The site on this target, a LytTR family transcriptional regulator from Absicoccus porci, poses a problem of mixed chemistry. It is built mostly from strands and their connecting loops, where aromatic rings lie among acidic and basic side chains. A helical binder has to cover the rings while accommodating the charges beside them, since burying a charge without a partner is costly. The structures and binding effects described here, however plausible, are all computed and none is measured.

Target sequence: MKVVYEQVHEMEEESAYIRAVEKTSTIQSAIDLLKSGDGVIWCRHQNKIIRIPMHQIYYVESVDKHTYVYLMNTWYETKHRLYELENVLDPLFARCSKAMIINLRKVKQVQYEMGGRMRAELFNGEEVIISRSYVKEIKRRLDL

Starting design, a 64-residue minibinder: NETERIIEAAARSDDELLRRIAAILRRAQEEIRTSTSEEDREYYRFTFARLLRHAKFALEQEAQ

Co-folded model of the target and the binder:
Amino acid sequence: MKVVYEQVHEMEEESAYIRAVEKTSTIQSAIDLLKSGDGVIWCRHQNKIIRIPMHQIYYVESVDKHTYVYLMNTWYETKHRLYELENVLDPLFARCSKAMIINLRKVKQVQYEMGGRMRAELFNGEEVIISRSYVKEIKRRLDL
Amino acid sequence: NETERIIEAAARSDDELLRRIAAILRRAQEEIRTSTSEEDREYYRFTFARLLRHAKFALEQEAQ
């Protein structure tokens, strides 16, 4: 696909226009990425309520009935339950275990493990395990 | 060792969230030591590594 970038004046509305024979999984992922710049999750830290852009999120994890939102080097807590976040987070987020949702944009590489699991290395150098029952869907989403 | 110093510092932090991470790190250590399930031990090893890294970063930011 041919891609052209053009910088516009700061007062102009930004847009993207995609022409294709069909909407492949790659094209859908590109559309989702462009739209995700508007999505946020409200989190809290030390008496502050903080707006966190979804594109900065690496993964979300539930531990002891608390939901944590992890960025590159920091983390916050949200009041949302994991199942609520599945409905709110954009399509490039995927459940990878009973307790974790990962942002597929942040996956640098994957490695197959024994027992039908996968190990994902994220761009911040962290590794997460994709449990067996979630591997098939994540492979499909990553076009593997 | 440095790992223990990080966990102890996180446990004493004025930041409640960092103290919770320290408690999770301690539980992960215990599960790695005591669990009879290799799957559980591996899960806690990955959890420990991830959260230790975040705790280290947070403590470095507090020191600045």

The binder meets the target mainly through its second and third helices. Each round makes one or more changes to the incumbent, the best design so far, and compares the variant with it.

Round 1. Predicted affinity for the p.Arg53His variant drops sharply. In the incumbent, Arg53 on helix 3 forms a salt bridge with the target's Glu126, hydrogen-bonds to Asn73 and the backbone of Met72, and rests against Asn124. The variant has no reliable bound arrangement, so its contacts cannot be read. Histidine is shorter and mostly neutral, and probably cannot link the loop to the carboxylate as arginine does. The starting design stays.

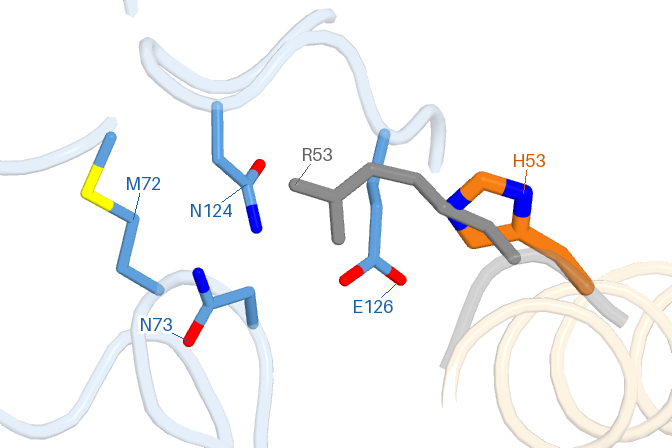
The p.Arg53His change near target Met72, Asn73, Asn124 and Glu126, with the old side chain in gray, the new one in orange and target residues in blue. The close-ups each come from a single predicted structure, whose polar contacts are dashed; only those that persist from model to model count as bonds in the text.

Round 2. Re: p.Arg53His + p.Ala58Glu, the binder is predicted to hold the target far more loosely. Ala58, further along helix 3, lies against the target's Trp75, and glutamate would bring a charge to that ring. Again the model cannot place the binder with confidence. Because histidine at 53 is already so costly alone, this round shows only that the glutamate does not rescue it. Neither change is kept.

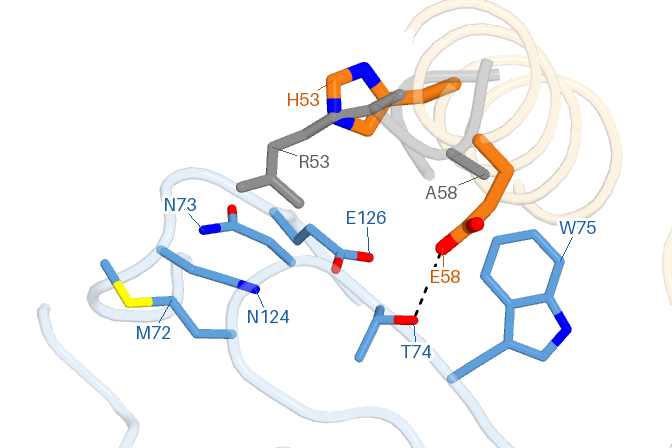
The p.Arg53His + p.Ala58Glu changes, with target Met72, Asn73, Thr74, Trp75, Asn124 and Glu126.

Round 3. Variant p.Ile21Lys is predicted to be strongly affinity-lowering. Ile21 on helix 2 presses against the target's Trp75, and no dependable complex emerges once it is replaced. Lysine can sometimes pair well with an aromatic ring, but here the likely cost is the loss of a branched hydrophobic surface and the partial burial of a charge. Isoleucine stays.

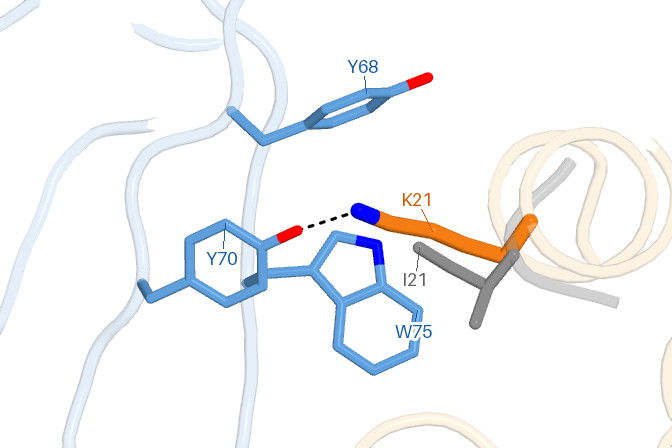
The p.Ile21Lys change, with target Tyr68, Tyr70 and Trp75.

Round 4. With p.Leu17Asn included, the binder is expected to fall far behind the incumbent. Leu17, one turn earlier on helix 2, nestles among the target's His45, Trp75, Tyr76 and Glu77. The variant's position on the target is uncertain. Asparagine has a similar branched shape, but its amide needs hydrogen bonds and it favors helices less, so it is presumably a poor cover for this largely aromatic patch. Leucine stays.

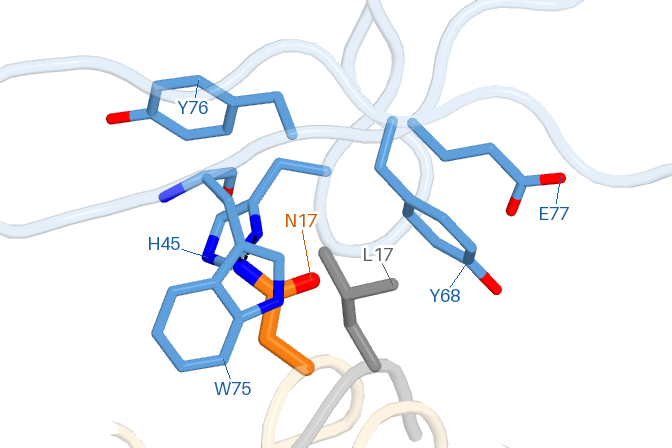
The p.Leu17Asn change, with target His45, Tyr68, Trp75, Tyr76 and Glu77.

Round 5. Predicted affinity for the p.Leu18Phe + p.Tyr43Gly variant goes down steeply. In the incumbent, Leu18 on helix 2 contacts the target's Trp75, while Tyr43 on helix 3 only grazes Glu61. The variant yields no trustworthy binding geometry. Phenylalanine may crowd the tryptophan, or glycine may loosen helix 3, and the two effects cannot be separated. Both changes are dropped.

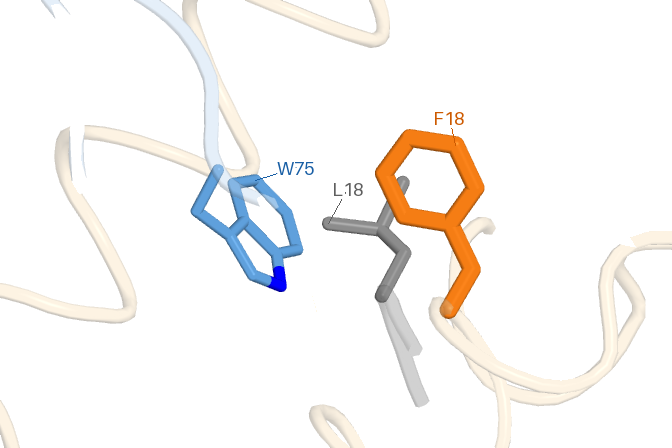
The p.Leu18Phe change beside target Trp75.

Round 6. Re: p.Ala58Phe, modelled binding is much weaker than the incumbent's. The small methyl group that meets the target's Trp75 becomes a full aromatic ring, and the complex is no longer predicted with confidence. Ring stacking needs room, and a reasonable inference is that helix 3 passes too close to the target here to provide it. Alanine stays.

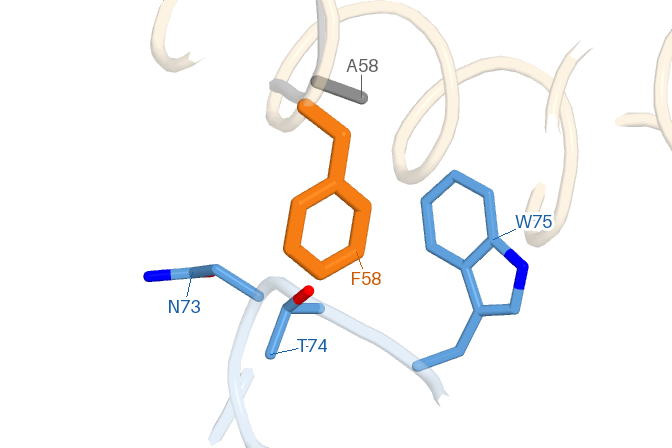
The p.Ala58Phe change, laid onto the earlier design's pose, with target Asn73, Thr74 and Trp75.

Round 7. Variant p.Arg50His is computed to be severely affinity-lowering. Arg50, in the middle of helix 3, makes a salt bridge with the target's Glu61, hydrogen-bonds to Tyr59, and lies along Tyr59 and Glu126. With histidine, no convincing bound state appears. A long cation suits this spot between two carboxylates, and histidine probably lacks both the reach and the charge. Arginine stays.

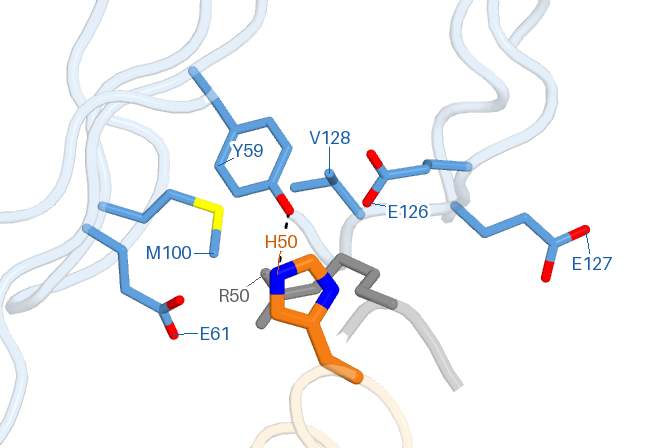
The p.Arg50His change, with target Tyr59, Glu61, Met100, Glu126, Glu127 and Val128.

Round 8. As long as p.Leu18Gln is included, the binder is predicted to outbind the incumbent. Leu18 touches the target's Trp75, whereas Gln18 has no persistent target contact, and the binder's His54 and Ala58 also lose touch with that ring. In exchange, binder Arg20 settles against the target's His66 and Tyr68, and binder Glu39 against Arg117. The gain may come from a small shift in how the helices sit, since the glutamine's own contacts do not explain it. This variant becomes the incumbent.

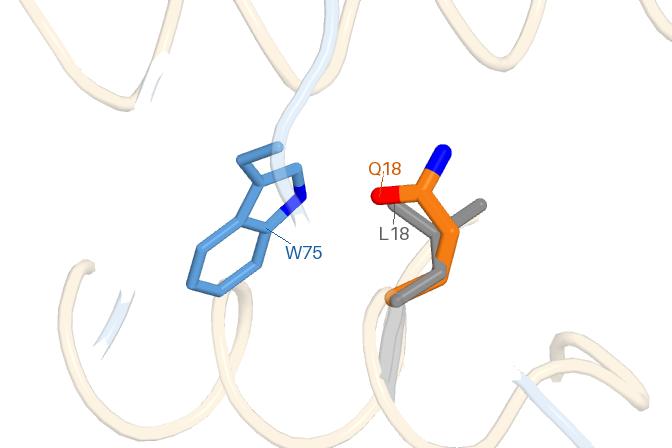
The p.Leu18Gln change beside target Trp75.

Round 9. Predicted affinity for the p.Arg20Leu + p.Arg50His variant falls a long way. Arg20 on helix 2 hydrogen-bonds to the target's His66, leans on His66 and Tyr68, and pairs with Glu77. Leucine can make neither polar interaction, and the variant has no well-defined placement. However, histidine at 50 is damaging alone in round 7, so the cost of losing Arg20 remains unknown. The Gln18 design stays.

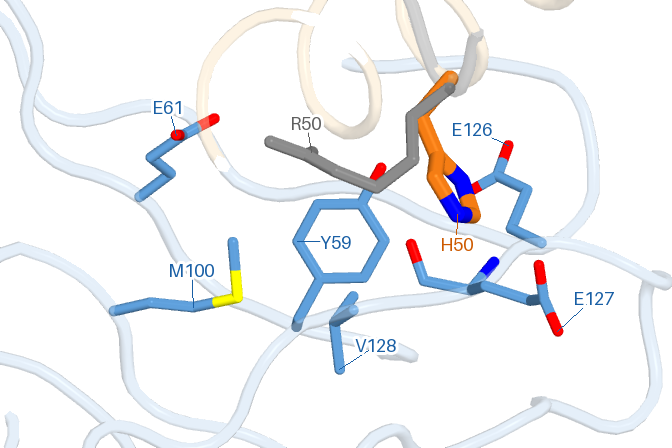
The p.Arg50His change, laid onto the earlier design's pose, with target Tyr59, Glu61, Met100, Glu126, Glu127 and Val128.

Round 10. Re: p.Glu39Lys + p.Arg50Glu, the computed hold on the target is far looser. Both changes reverse a charge on helix 3. Lysine replaces a glutamate lying against the target's Arg117, and glutamate replaces the arginine that pairs with the target's Glu61. No credible complex results. Repulsion is plausible at both places, though neither change is isolated, and neither is carried forward.

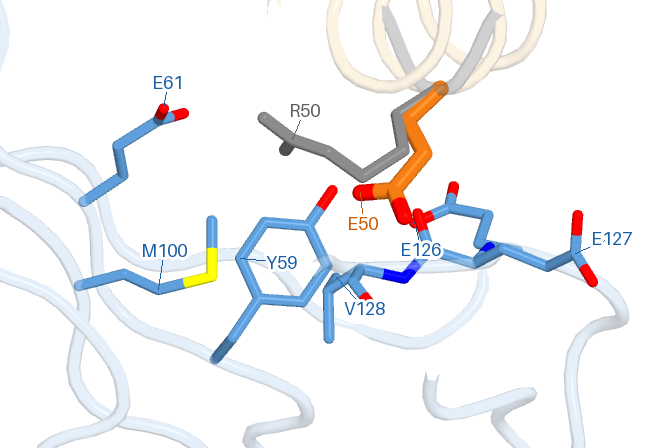
The p.Arg50Glu change, laid onto the earlier design's pose, with target Tyr59, Glu61, Met100, Glu126, Glu127 and Val128.

Round 11. Variant p.His54Arg is predicted to be strongly affinity-enhancing. His54 on helix 3 sits against the target's Tyr70, Asn73 and Thr74 and hydrogen-bonds to Glu126. Arg54 turns that hydrogen bond into a salt bridge, adds hydrogen bonds to Tyr59 and the backbones of Leu71 and Thr74, and lies against Tyr70 and Trp75. The binder's Arg53 gives up its contact with Asn124. Arginine seems to suit the pocket because one side chain supplies a charge, several hydrogen-bond donors and a surface for the rings. The new incumbent carries Gln18 and Arg54.

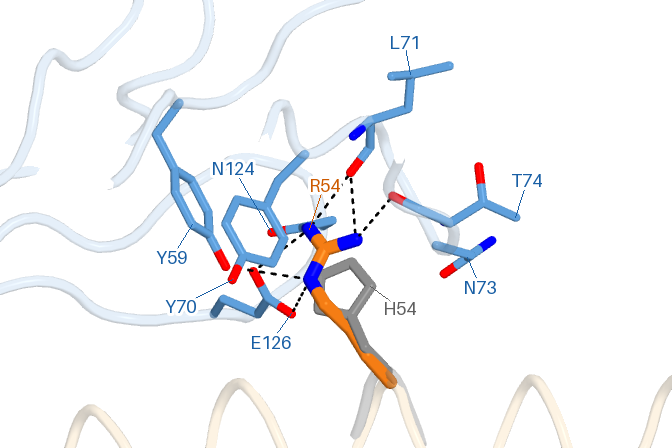
The p.His54Arg change, with target Tyr59, Tyr70, Leu71, Asn73, Thr74, Asn124 and Glu126.

Round 12. With p.Glu42Asp + p.Phe46Val included, the binder is expected to outbind the incumbent. On helix 3, Glu42 pairs with the target's Arg117, while Asp42 pairs with both Arg117 and Arg119, although it remains near the like-charged Glu113. Val46 keeps the contacts of Phe46 with Glu127 and Ile129 but no longer touches Arg119. Binder Tyr43 now meets the target's Ile129, and Arg54 meets Asn73. Removing the ring may free Arg119 to reach the aspartate, but the credit belongs to the pair. Both changes join the incumbent.

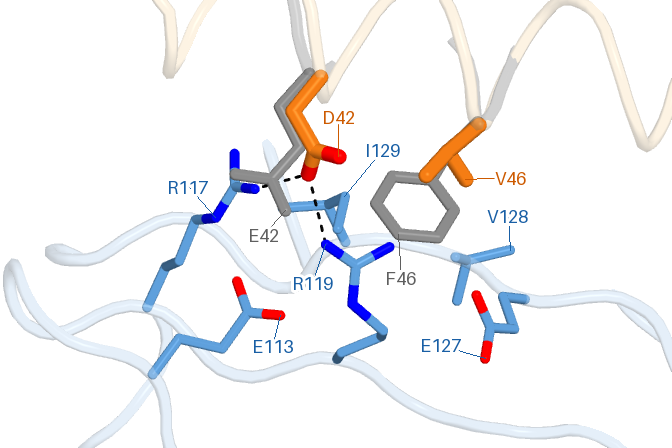
The p.Glu42Asp + p.Phe46Val changes, with target Glu113, Arg117, Arg119, Glu127, Val128 and Ile129.

Round 13. Predicted affinity for the p.Glu39Leu + p.Phe57Tyr variant stays about the same. By now binder Glu39 has a salt bridge with the target's Arg132, as well as packing and a backbone hydrogen bond with Arg117. Leu39 retains only the backbone bond, while binder Asp42 gains packing against Arg117. Near the other end of helix 3, Tyr57 keeps the contact of Phe57 with Asn73 but loses Thr74. The lost contacts may matter little, or the effects may offset each other. The incumbent is unchanged.

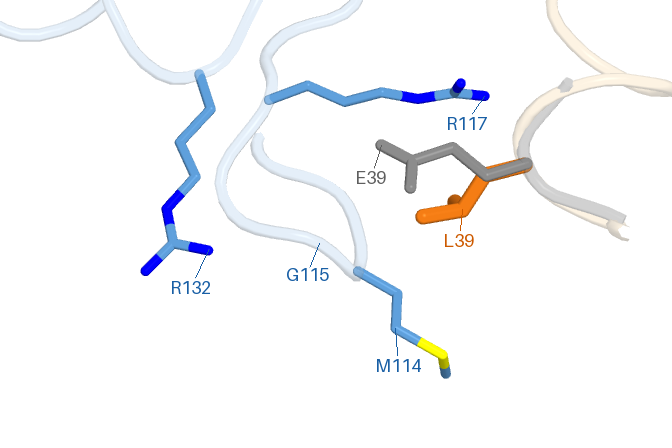
The p.Glu39Leu change, with target Met114, Gly115, Arg117 and Arg132.

Round 14. Re: p.Arg27Leu, the binder is predicted to bind more loosely. Arg27 on helix 2 forms a salt bridge with Asp64 in a target loop. Leu27 finds no lasting partner, and binder Arg54 loses its contact with Asn73. The ion pair probably helps secure this edge of the interface, though the penalty is milder than for replacing Arg50 or Arg53. Arginine stays.

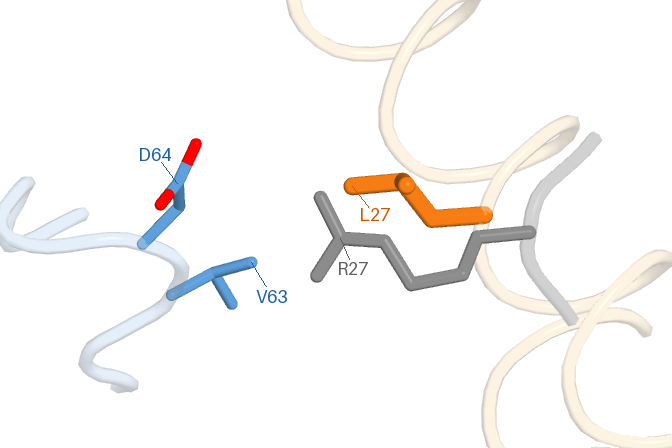
The p.Arg27Leu change, with target Val63 and Asp64.

Round 15. Variant p.Ile24Tyr is modelled as roughly affinity-preserving. Ile24 on helix 2 rests on the target's Val63. Tyr24 keeps that contact and also touches and hydrogen-bonds to Glu61, while binder Arg53 regains Asn124. The extra contacts bring no clear benefit, perhaps because the new hydrogen bond merely replaces one with water. There appears to be room for a ring here, but the incumbent keeps isoleucine.

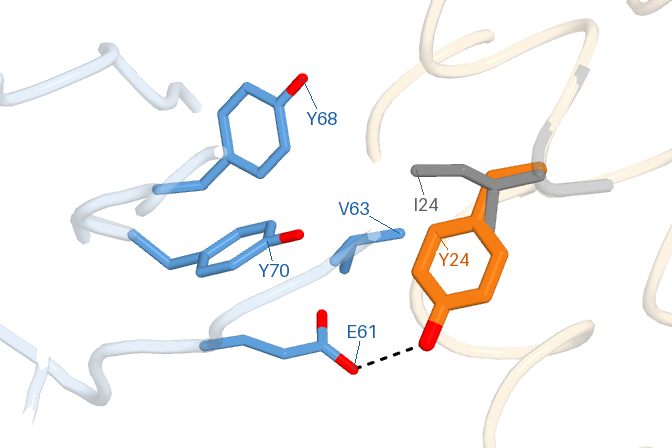
The p.Ile24Tyr change, with target Glu61, Val63, Tyr68 and Tyr70.

Round 16. As long as p.Arg50Gln is included, the binder is expected to underperform the incumbent by a wide margin. Glutamine can donate hydrogen bonds, but it is shorter than arginine and cannot form the salt bridge with the target's Glu61. The model settles on no reliable complex. Together with the histidine and glutamate variants, this suggests that polarity alone is insufficient and that the position needs arginine's charge, its length or both. The change is dropped.

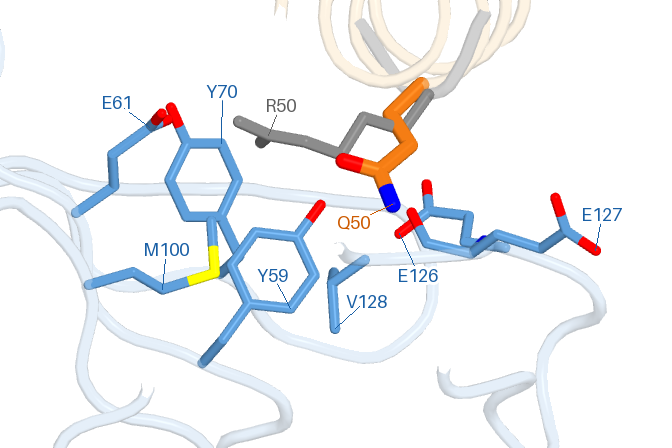
The p.Arg50Gln change, laid onto the earlier design's pose, with target Tyr59, Glu61, Tyr70, Met100, Glu126, Glu127 and Val128.

The best design overall is the one from round 12, p.Leu18Gln + p.Glu42Asp + p.Phe46Val + p.His54Arg. Its interface is modelled with confidence, and it is predicted to bind far better than the starting design.

Final sequence: NETERIIEAAARSDDELQRRIAAILRRAQEEIRTSTSEEDRDYYRVTFARLLRRAKFALEQEAQ

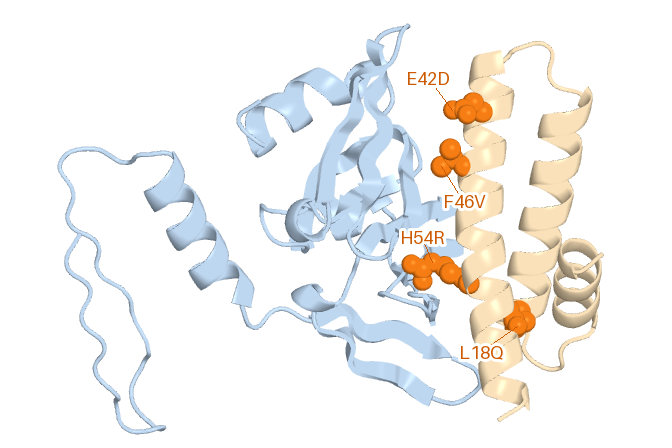
The whole final complex, with the target in pale blue, the binder in pale orange and the side chains that differ from the start as orange spheres.

For this target, the predictions favor arginines at binder positions 50, 53 and 54, facing the target's Glu61 and Glu126 and hydrogen-bonding to Tyr59 and the loop from Leu71 to Thr74. Histidine does much worse than arginine at all three. Around the target's Trp75, they favor aliphatic residues, Leu17 and Ile21, and a small Ala58, while the neighboring position 18 does better as glutamine than as leucine. Arg27 is worth keeping opposite the target's Asp64. Arg20 pairs with Glu77 in the model, though it is never tested alone.

Toward the target's Arg117 and Arg119, the preferred combination is a short acid at binder position 42 with valine at 46. Position 24 accepts isoleucine or tyrosine, and positions 39 and 57 tolerate the one joint change tried. The predictions argue against removing the central positive charges, putting polar or charged groups at 17 and 21, and adding bulk at 58. They also show that a longer list of contacts does not by itself mean tighter modelled binding.